The target was the NACHT-NTPase and P-loop NTPases N-terminal domain-containing protein from Sordariales.

Target sequence: MEGFSTASAAATCSAISKKANETAFAIDTVAAEPRSSGHPDVQKELAFLSIRLQQLCQHSDQLASCLVDDPVVSPKLQAILAQVLPECDKAVTDVADEVSRVRSGSVTHAINLMAVSQYQRLVAAYSRIVIFASQLSTIDIDEEQESKLAHADAHQLLETVDTAAQHVRISSGIFVAPN

Starting binder sequence: MTIETEEDFDEKLKKALKFQIRYVEYLIEILKKKEKKVGNGGSKKAKKYRSQIRSLKKFLASLLE

The two are predicted to dock like this:
Amino acid sequence: MEGFSTASAAATCSAISKKANETAFAIDTVAAEPRSSGHPDVQKELAFLSIRLQQLCQHSDQLASCLVDDPVVSPKLQAILAQVLPECDKAVTDVADEVSRVRSGSVTHAINLMAVSQYQRLVAAYSRIVIFASQLSTIDIDEEQESKLAHADAHQLLETVDTAAQHVRISSGIFVAPN
Amino acid sequence: MTIETEEDFDEKLKKALKFQIRYVEYLIEILKKKEKKVGNGGSKKAKKYRSQIRSLKKFLASLLE
């Protein structure tokens, strides 16, 4: 938490955006390969994952823009930026690394459908939090006596998403062949 | 927990979504109170609050789908 800044968070958002876009393109390429044909469930989940990464790209670009344009930095926004962005970046990196393994030819026999499904839903959850952070950065709320229940709910959101992310990482990768 | 099922993963994400919905609803109520306090003034502030409320309501609707 110490040393965290909105400029650093904006740079992280831009890095996430670029990586998400490149990864989505790579996934579309893998899904279009002949060795993926005949596996419609796999193609469907890869398409969902690509769509979620494109959404994350768009939402991360928007958040980066908000963070360099005089943002309102509430404690909740700061917690999201400090805790969610690194986990989101790691999730996108993990997907990018898995796609690289697929493209090396080691994955033609098995795509872990459950892992792909879990990653696309996790990326969607991150995308929702990122776009929410953009809205939060524009809201000038200075009422300190607001409900503690609402503050606890935001804290629970962050912990719950982090726990779900750890669950996916414990699963042995999206594209690992069980062959 | 070293072994996770699809149900356990889904439950964690549903819980996260529920908390996000509640927090968005809370923000809308705060903004509605602020809009009411500025009253029927055609002020820039009142227009800003209404725009933010509309944006958050649209976001909330997308979460509820």

All structures and binding effects here were predicted by computation, and experiments might show otherwise.

The first variant of the starting binder, the initial incumbent, carried E4→N and L56→Q. E4, in a loop, had rested against target H167, and L56, in helix 2, against target Q135 and I139. Once these mutations were in place, the binder was predicted to bind far more loosely. No reliable pose emerged. A polar amide may have suited I139 poorly, but the two effects could not be separated.

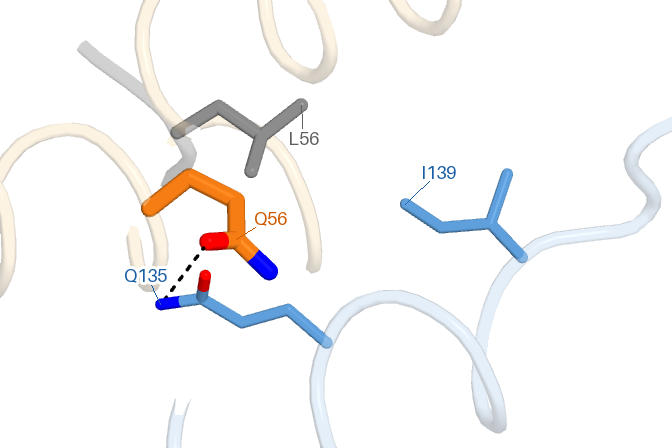
L56→Q beside target Q135 and I139, with the old side chain gray, the new one orange and target residues blue. In every panel, a dashed line is a polar contact in that particular model; only those that persist from model to model count as bonds in the text.

F9→Y added a hydroxyl to a helix 1 ring lying among target Q118, R121, A164, H167 and V168. For this variant, the predicted strength of binding shrank sharply. The binder could not be placed with confidence, so no contacts explained why so small an addition cost so much in this background.

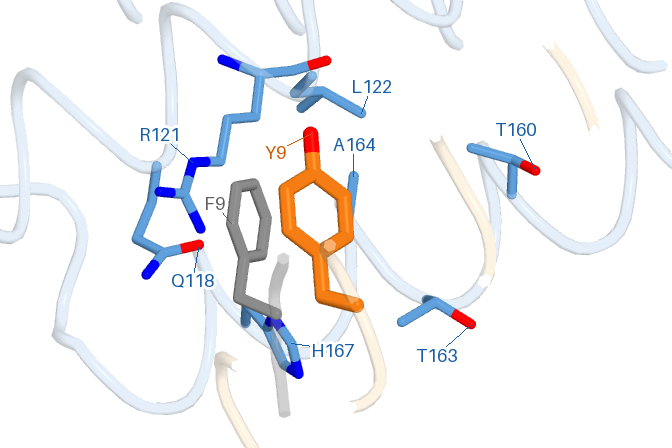
F9→Y with target Q118, R121, A164, H167 and their neighbors.

T5→I, D10→E and F19→Y came together. Loop residue T5 had grazed target H167; in helix 1, D10 had formed a salt bridge with target R121, and F19 had lain against D153, Q156 and L157. The computed verdict was a heavy loss. The pose was uncertain, and no single mutation could be blamed.

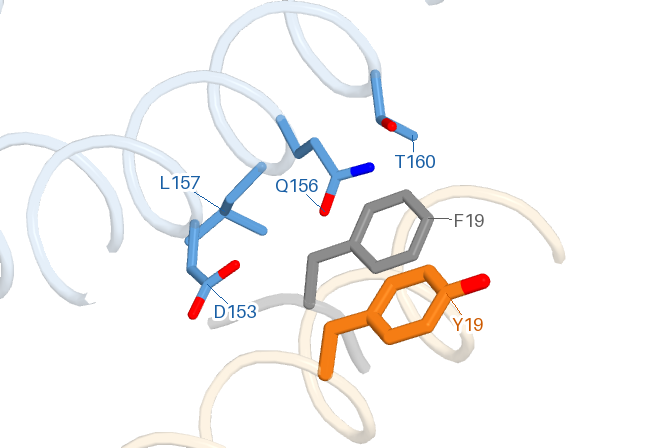
F19→Y with target D153, Q156, L157 and T160.

A16→T enlarged a helix 1 residue facing target T160, while Q52→E charged a helix 2 residue that touched target I139 and hydrogen-bonded to the T138 backbone. Following these mutations, predicted binding was greatly reduced. No dependable pose remained. Threonine may have crowded the interface, or glutamate, which cannot ordinarily donate a hydrogen bond, may have given up the backbone link.

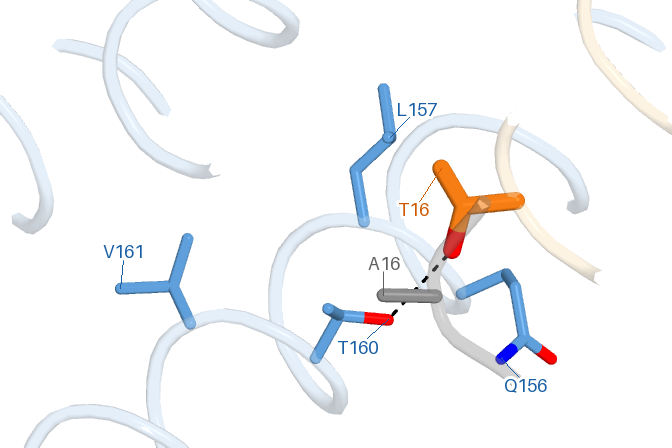
A16→T with target Q156, L157, T160 and V161.

K15→S and L17→E altered helix 1, where K15 had brushed target Q156 and T160 and L17 had leaned on R128. With both introduced, the modelled binder held the target more loosely. S15 had no lasting contact, E17 formed a salt bridge with target R128, and binder L27 lost target F132. The new ion pair apparently did not repay what was lost.

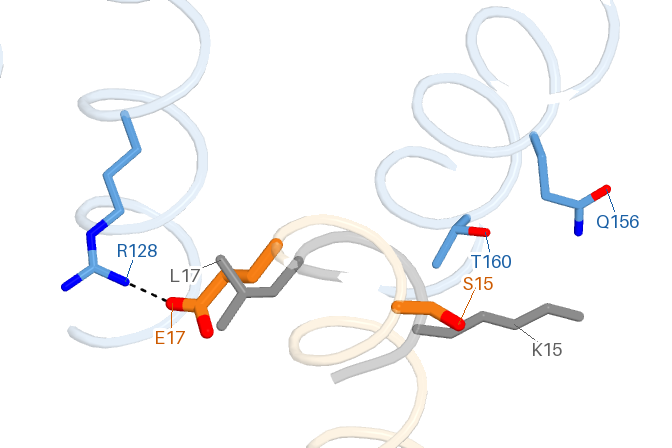
L17→E and K15→S with target R128, Q156 and T160.

R22→Y, L27→I and I30→L lay farther along helix 1. R22 had paired with target D153, L27 had met F132 and L136, and I30 had met I141. For this variant, the expected strength of binding fell steeply. There was no trustworthy pose to inspect; removing the charge pair and reshaping the nonpolar contacts were both plausible causes.

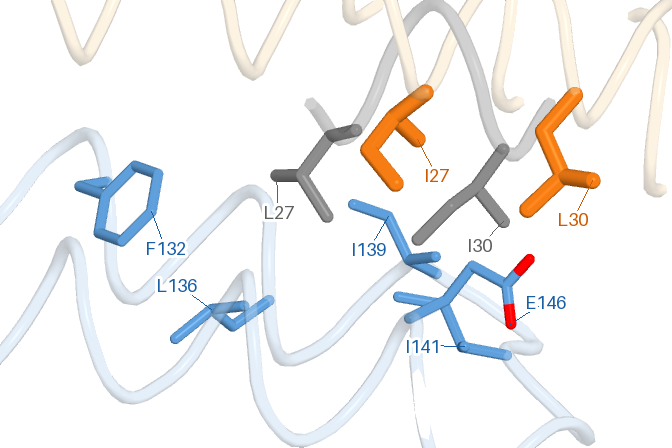
L27→I and I30→L with target F132, L136, I139, I141 and E146.

F9→L, D10→Q and Y23→R replaced the ring near target Q118 and V168, the acid paired with R121, and a helix 1 ring touching target K76, F132, A150 and A154. The predicted verdict was a large loss. The binder found no convincing placement, perhaps because two aromatic surfaces and a salt bridge were removed at once.

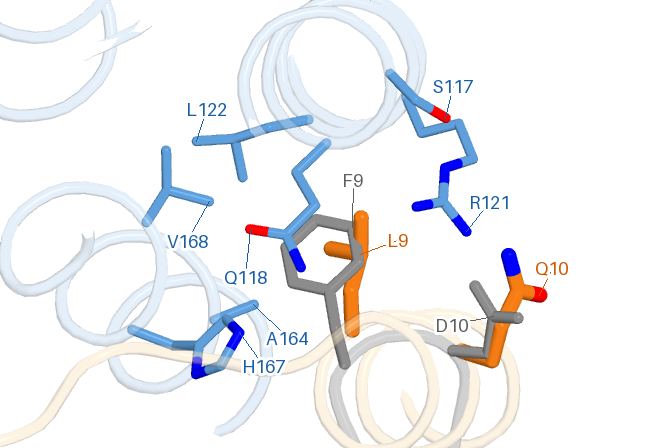
F9→L and D10→Q, laid onto the earlier design's pose, near target Q118, R121, H167 and V168.

Q20→L and I30→W were combined in helix 1. Q20 had touched target R128 and L157 and hydrogen-bonded to the R128 backbone; I30 had touched I141. Following these mutations, predicted binding was enhanced, and the variant became the incumbent. L20 settled against target F132 and L157, while W30 spread across D140, I141, D142 and Q145. Binder Y26 gained a hydrogen bond to the target Q145 backbone, though binder L17 left R128. Broader nonpolar contact probably helped, but neither mutation was tested alone.

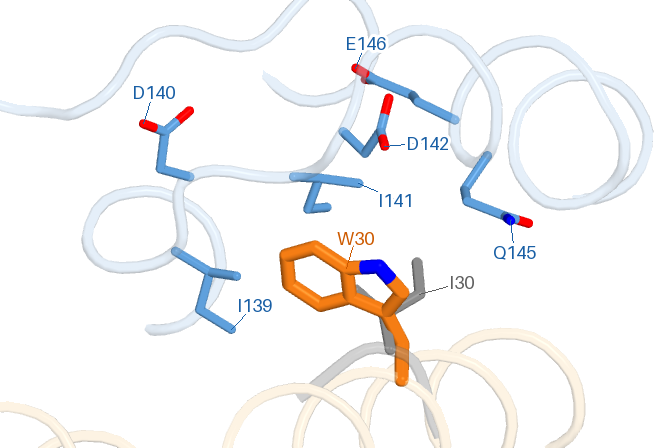
I30→W with target I139, D140, I141, D142, Q145 and E146.

E6→N was paired with F19→Y. E6, in helix 1, had a hydrogen bond to target Q118 and a salt bridge with R121; F19 now touched Q156 and L157. With the pair installed, the binder was predicted to bind about as before, and the incumbent stayed. N6 touched target M114 and hydrogen-bonded to Q118 and R121, which may have replaced the ion pair. Y19 added contact with target D153 and a hydrogen bond to Q156, while binder Y26 lost its backbone bond.

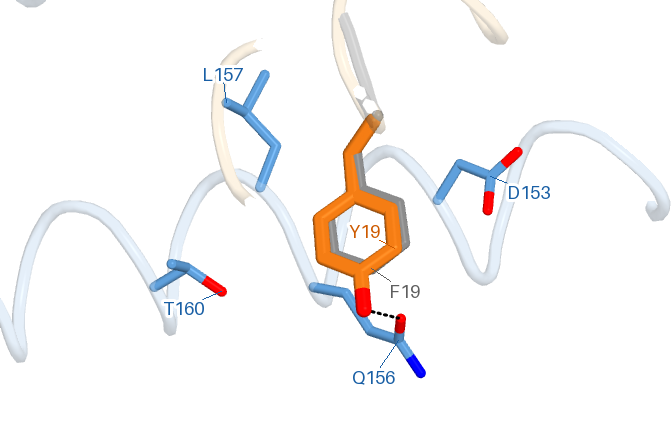
F19→Y among target D153, Q156, L157 and T160.

E4→L changed a loop residue that had no persistent target contact in the incumbent. For this variant, the computed strength of binding grew, making it the new incumbent. L4 lay against target H167 and hydrogen-bonded to it through the binder backbone. Leucine probably gave the histidine ring a nonpolar partner and helped hold the loop in place.

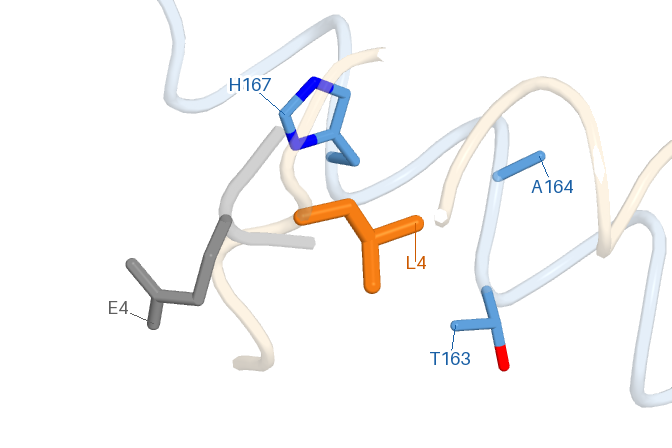
E4→L with target T163, A164 and H167.

F9→Y and F19→Y returned alongside K12→T, also in helix 1. F9 had touched target Q118, R121, A164 and V168; K12, target T160; and F19, target Q156 and L157. The modelled verdict was a gain, and all three were carried forward. Y9 added contact with target H167 and a hydrogen bond to the Q118 backbone, T12 touched T163 as well as T160, and Y19 kept the same partners. Credit could not be divided. Since F9→Y alone had fared badly in the starting binder, its effect seemed to depend on the surrounding sequence.

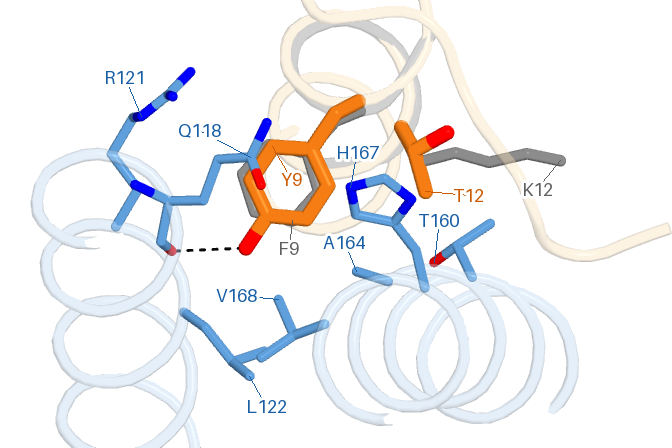
F9→Y and K12→T with target Q118, R121, T160, A164, H167 and nearby residues.

E6→K reversed the charge of a residue engaging target M114, Q118 and R121, while L20→Q restored glutamine where leucine had met R128, F132 and L157. Following these mutations, predicted binding was severely reduced. K6 made no stable contact, and Q20 hydrogen-bonded to target R128 and kept F132 but lost L157. Binder R22 also lost its salt bridge with target D153. Repulsion from R121 and poorer nonpolar packing may both have contributed.

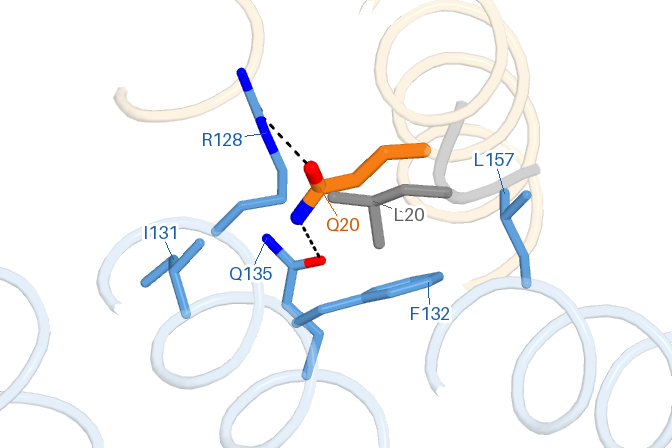
L20→Q with target R128, I131, F132, Q135 and L157.

T2→E changed a loop residue that skimmed target T163, Q166, H167 and I170, and A16→G removed the methyl group facing T160. Once both were made, the binder was expected to bind much as before, so neither was kept. E2 had no sustained contact, and G16 only grazed target L157 and T160. The original contacts probably contributed little.

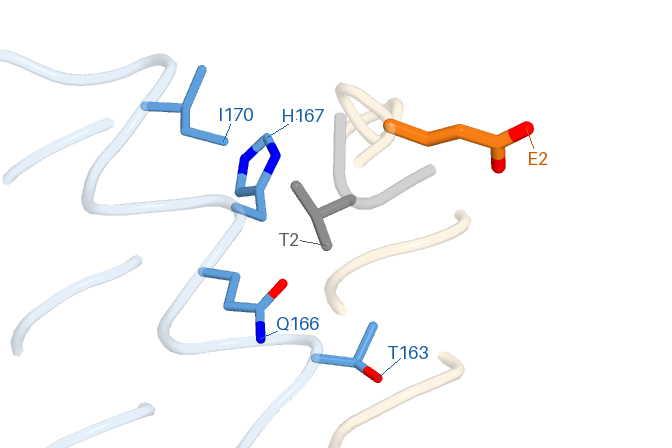
T2→E with target T163, Q166, H167 and I170.

T2→N, at that same lightly touching position, accompanied L63→Y, where the helix 2 leucine had rested on target R128. For this variant, the predicted strength of binding dropped markedly. N2 remained peripheral and Y63 still met target R128, but binder Y23 lost target A154 and binder S55 lost its hydrogen bond to Q135. The bulkier tyrosine may have shifted the helices, although its effect was not isolated.

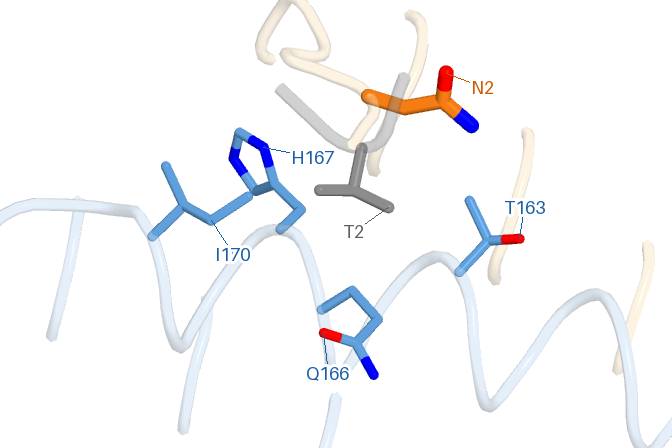
T2→N near target T163, Q166, H167 and I170.

Y23→W enlarged the ring set against target K76, F132, A150 and A154. The computed verdict was neutral, and tyrosine was retained. W23 kept those partners and also reached target I80, L136 and L157. The site seemed to have room for a larger aromatic, though the contacts did not explain why wider packing brought no gain.

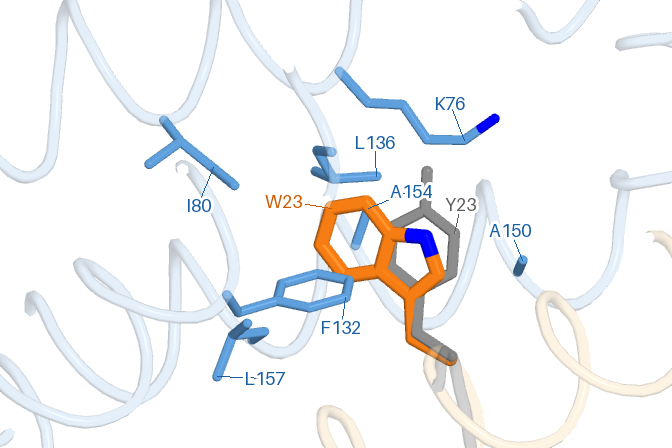
Y23→W with target K76, I80, F132, L136, A150, A154 and L157.

Y19→K replaced the ring lying over target Q156 and L157. Following this mutation, modelled binding was sharply reduced. K19 touched and hydrogen-bonded to target Q156 but lost L157, and binder T12 lost T163. A new salt bridge between binder K48 and target D140 did not compensate. Lysine probably could not cover the target leucine as phenylalanine or tyrosine had.

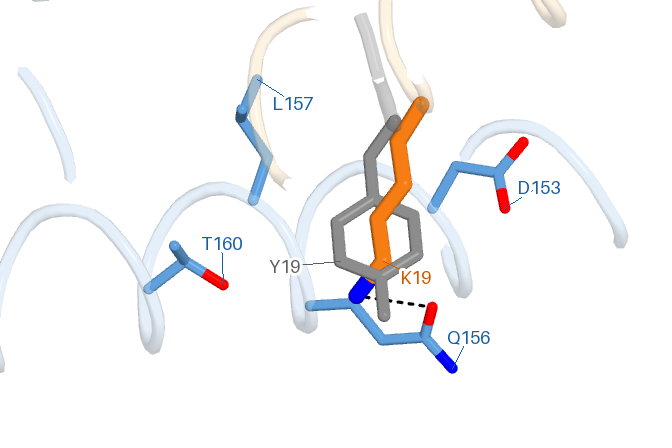
Y19→K with target D153, Q156, L157 and T160.

T2→I was tried with A16→G, again altering the faint loop contacts near target H167 and the methyl group against T160. With these in place, the binder was predicted to bind about as tightly as the incumbent, which stood. I2 skimmed the same target residues as threonine, and G16 brushed L157 and T160. Position 2 seemed too peripheral to profit from a nonpolar side chain.

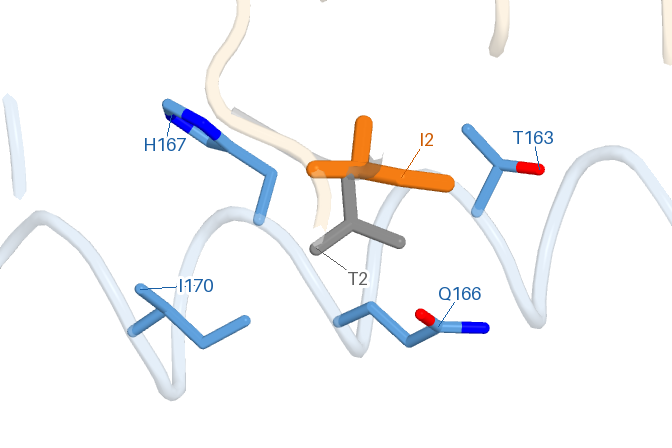
T2→I with target T163, Q166, H167 and I170.

E6→Q neutralized the acid paired with target R121, and Y23→K replaced the ring beside K76, F132, A150 and A154. For this variant, the predicted strength of binding shrank. Q6 kept target M114 and Q118 but, unlike N6 earlier, did not engage R121. K23 hydrogen-bonded to the target A150 backbone yet brought its positive charge close to K76. That repulsion, the missing ring and the lost R121 contact were all possible causes.

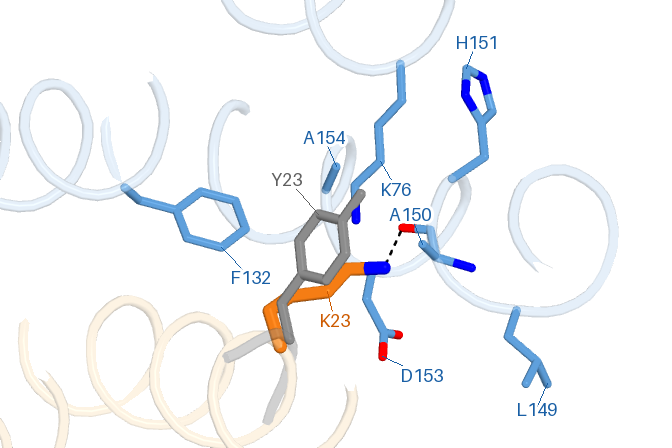
Y23→K with target K76, F132, A150, D153, A154 and their neighbors.

The best design overall carried E4→L, F9→Y, K12→T, F19→Y, Q20→L and I30→W. It was predicted to bind far better than the starting binder, with a confidently modelled interface.

Final binder sequence: MTILTEEDYDETLKKALKYLIRYVEYLIEWLKKKEKKVGNGGSKKAKKYRSQIRSLKKFLASLLE

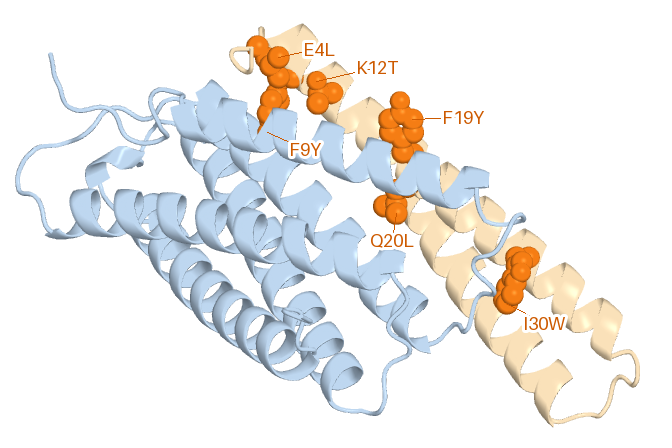
The final complex, with the target pale blue, the binder pale orange and side chains that differ from the start as orange spheres.

Against this target, the predictions favored a long, largely nonpolar face on helix 1. The clearest preferences, from single mutations, were leucine at binder position 4 against target H167 and a ring at 19 over L157. Tyrosine or tryptophan served at 23, beside target F132. Leucine at 20, between target F132 and L157, and tryptophan at 30, on the loop around I141, were favored as a pair. Tyrosine at 9, near target Q118, was favored only in the later background, together with T12 and Y19.

Polar contacts bordered this face: binder E6 and D10 with target R121, where N6 was also tolerated, and binder R22 with target D153. Helix 2 supplied hydrogen bonds from Q52 and S55 and nonpolar contacts from L56, F59 and L63. Position 2 accepted glutamate or isoleucine when 16 was glycine.

The predictions disfavored lysine at 19 and, less conclusively because other mutations came along, positive charge at 6 or 23, threonine at 16, glutamate at 17 and the changes tried in helix 2. A new hydrogen bond or salt bridge generally did not make up for lost nonpolar packing.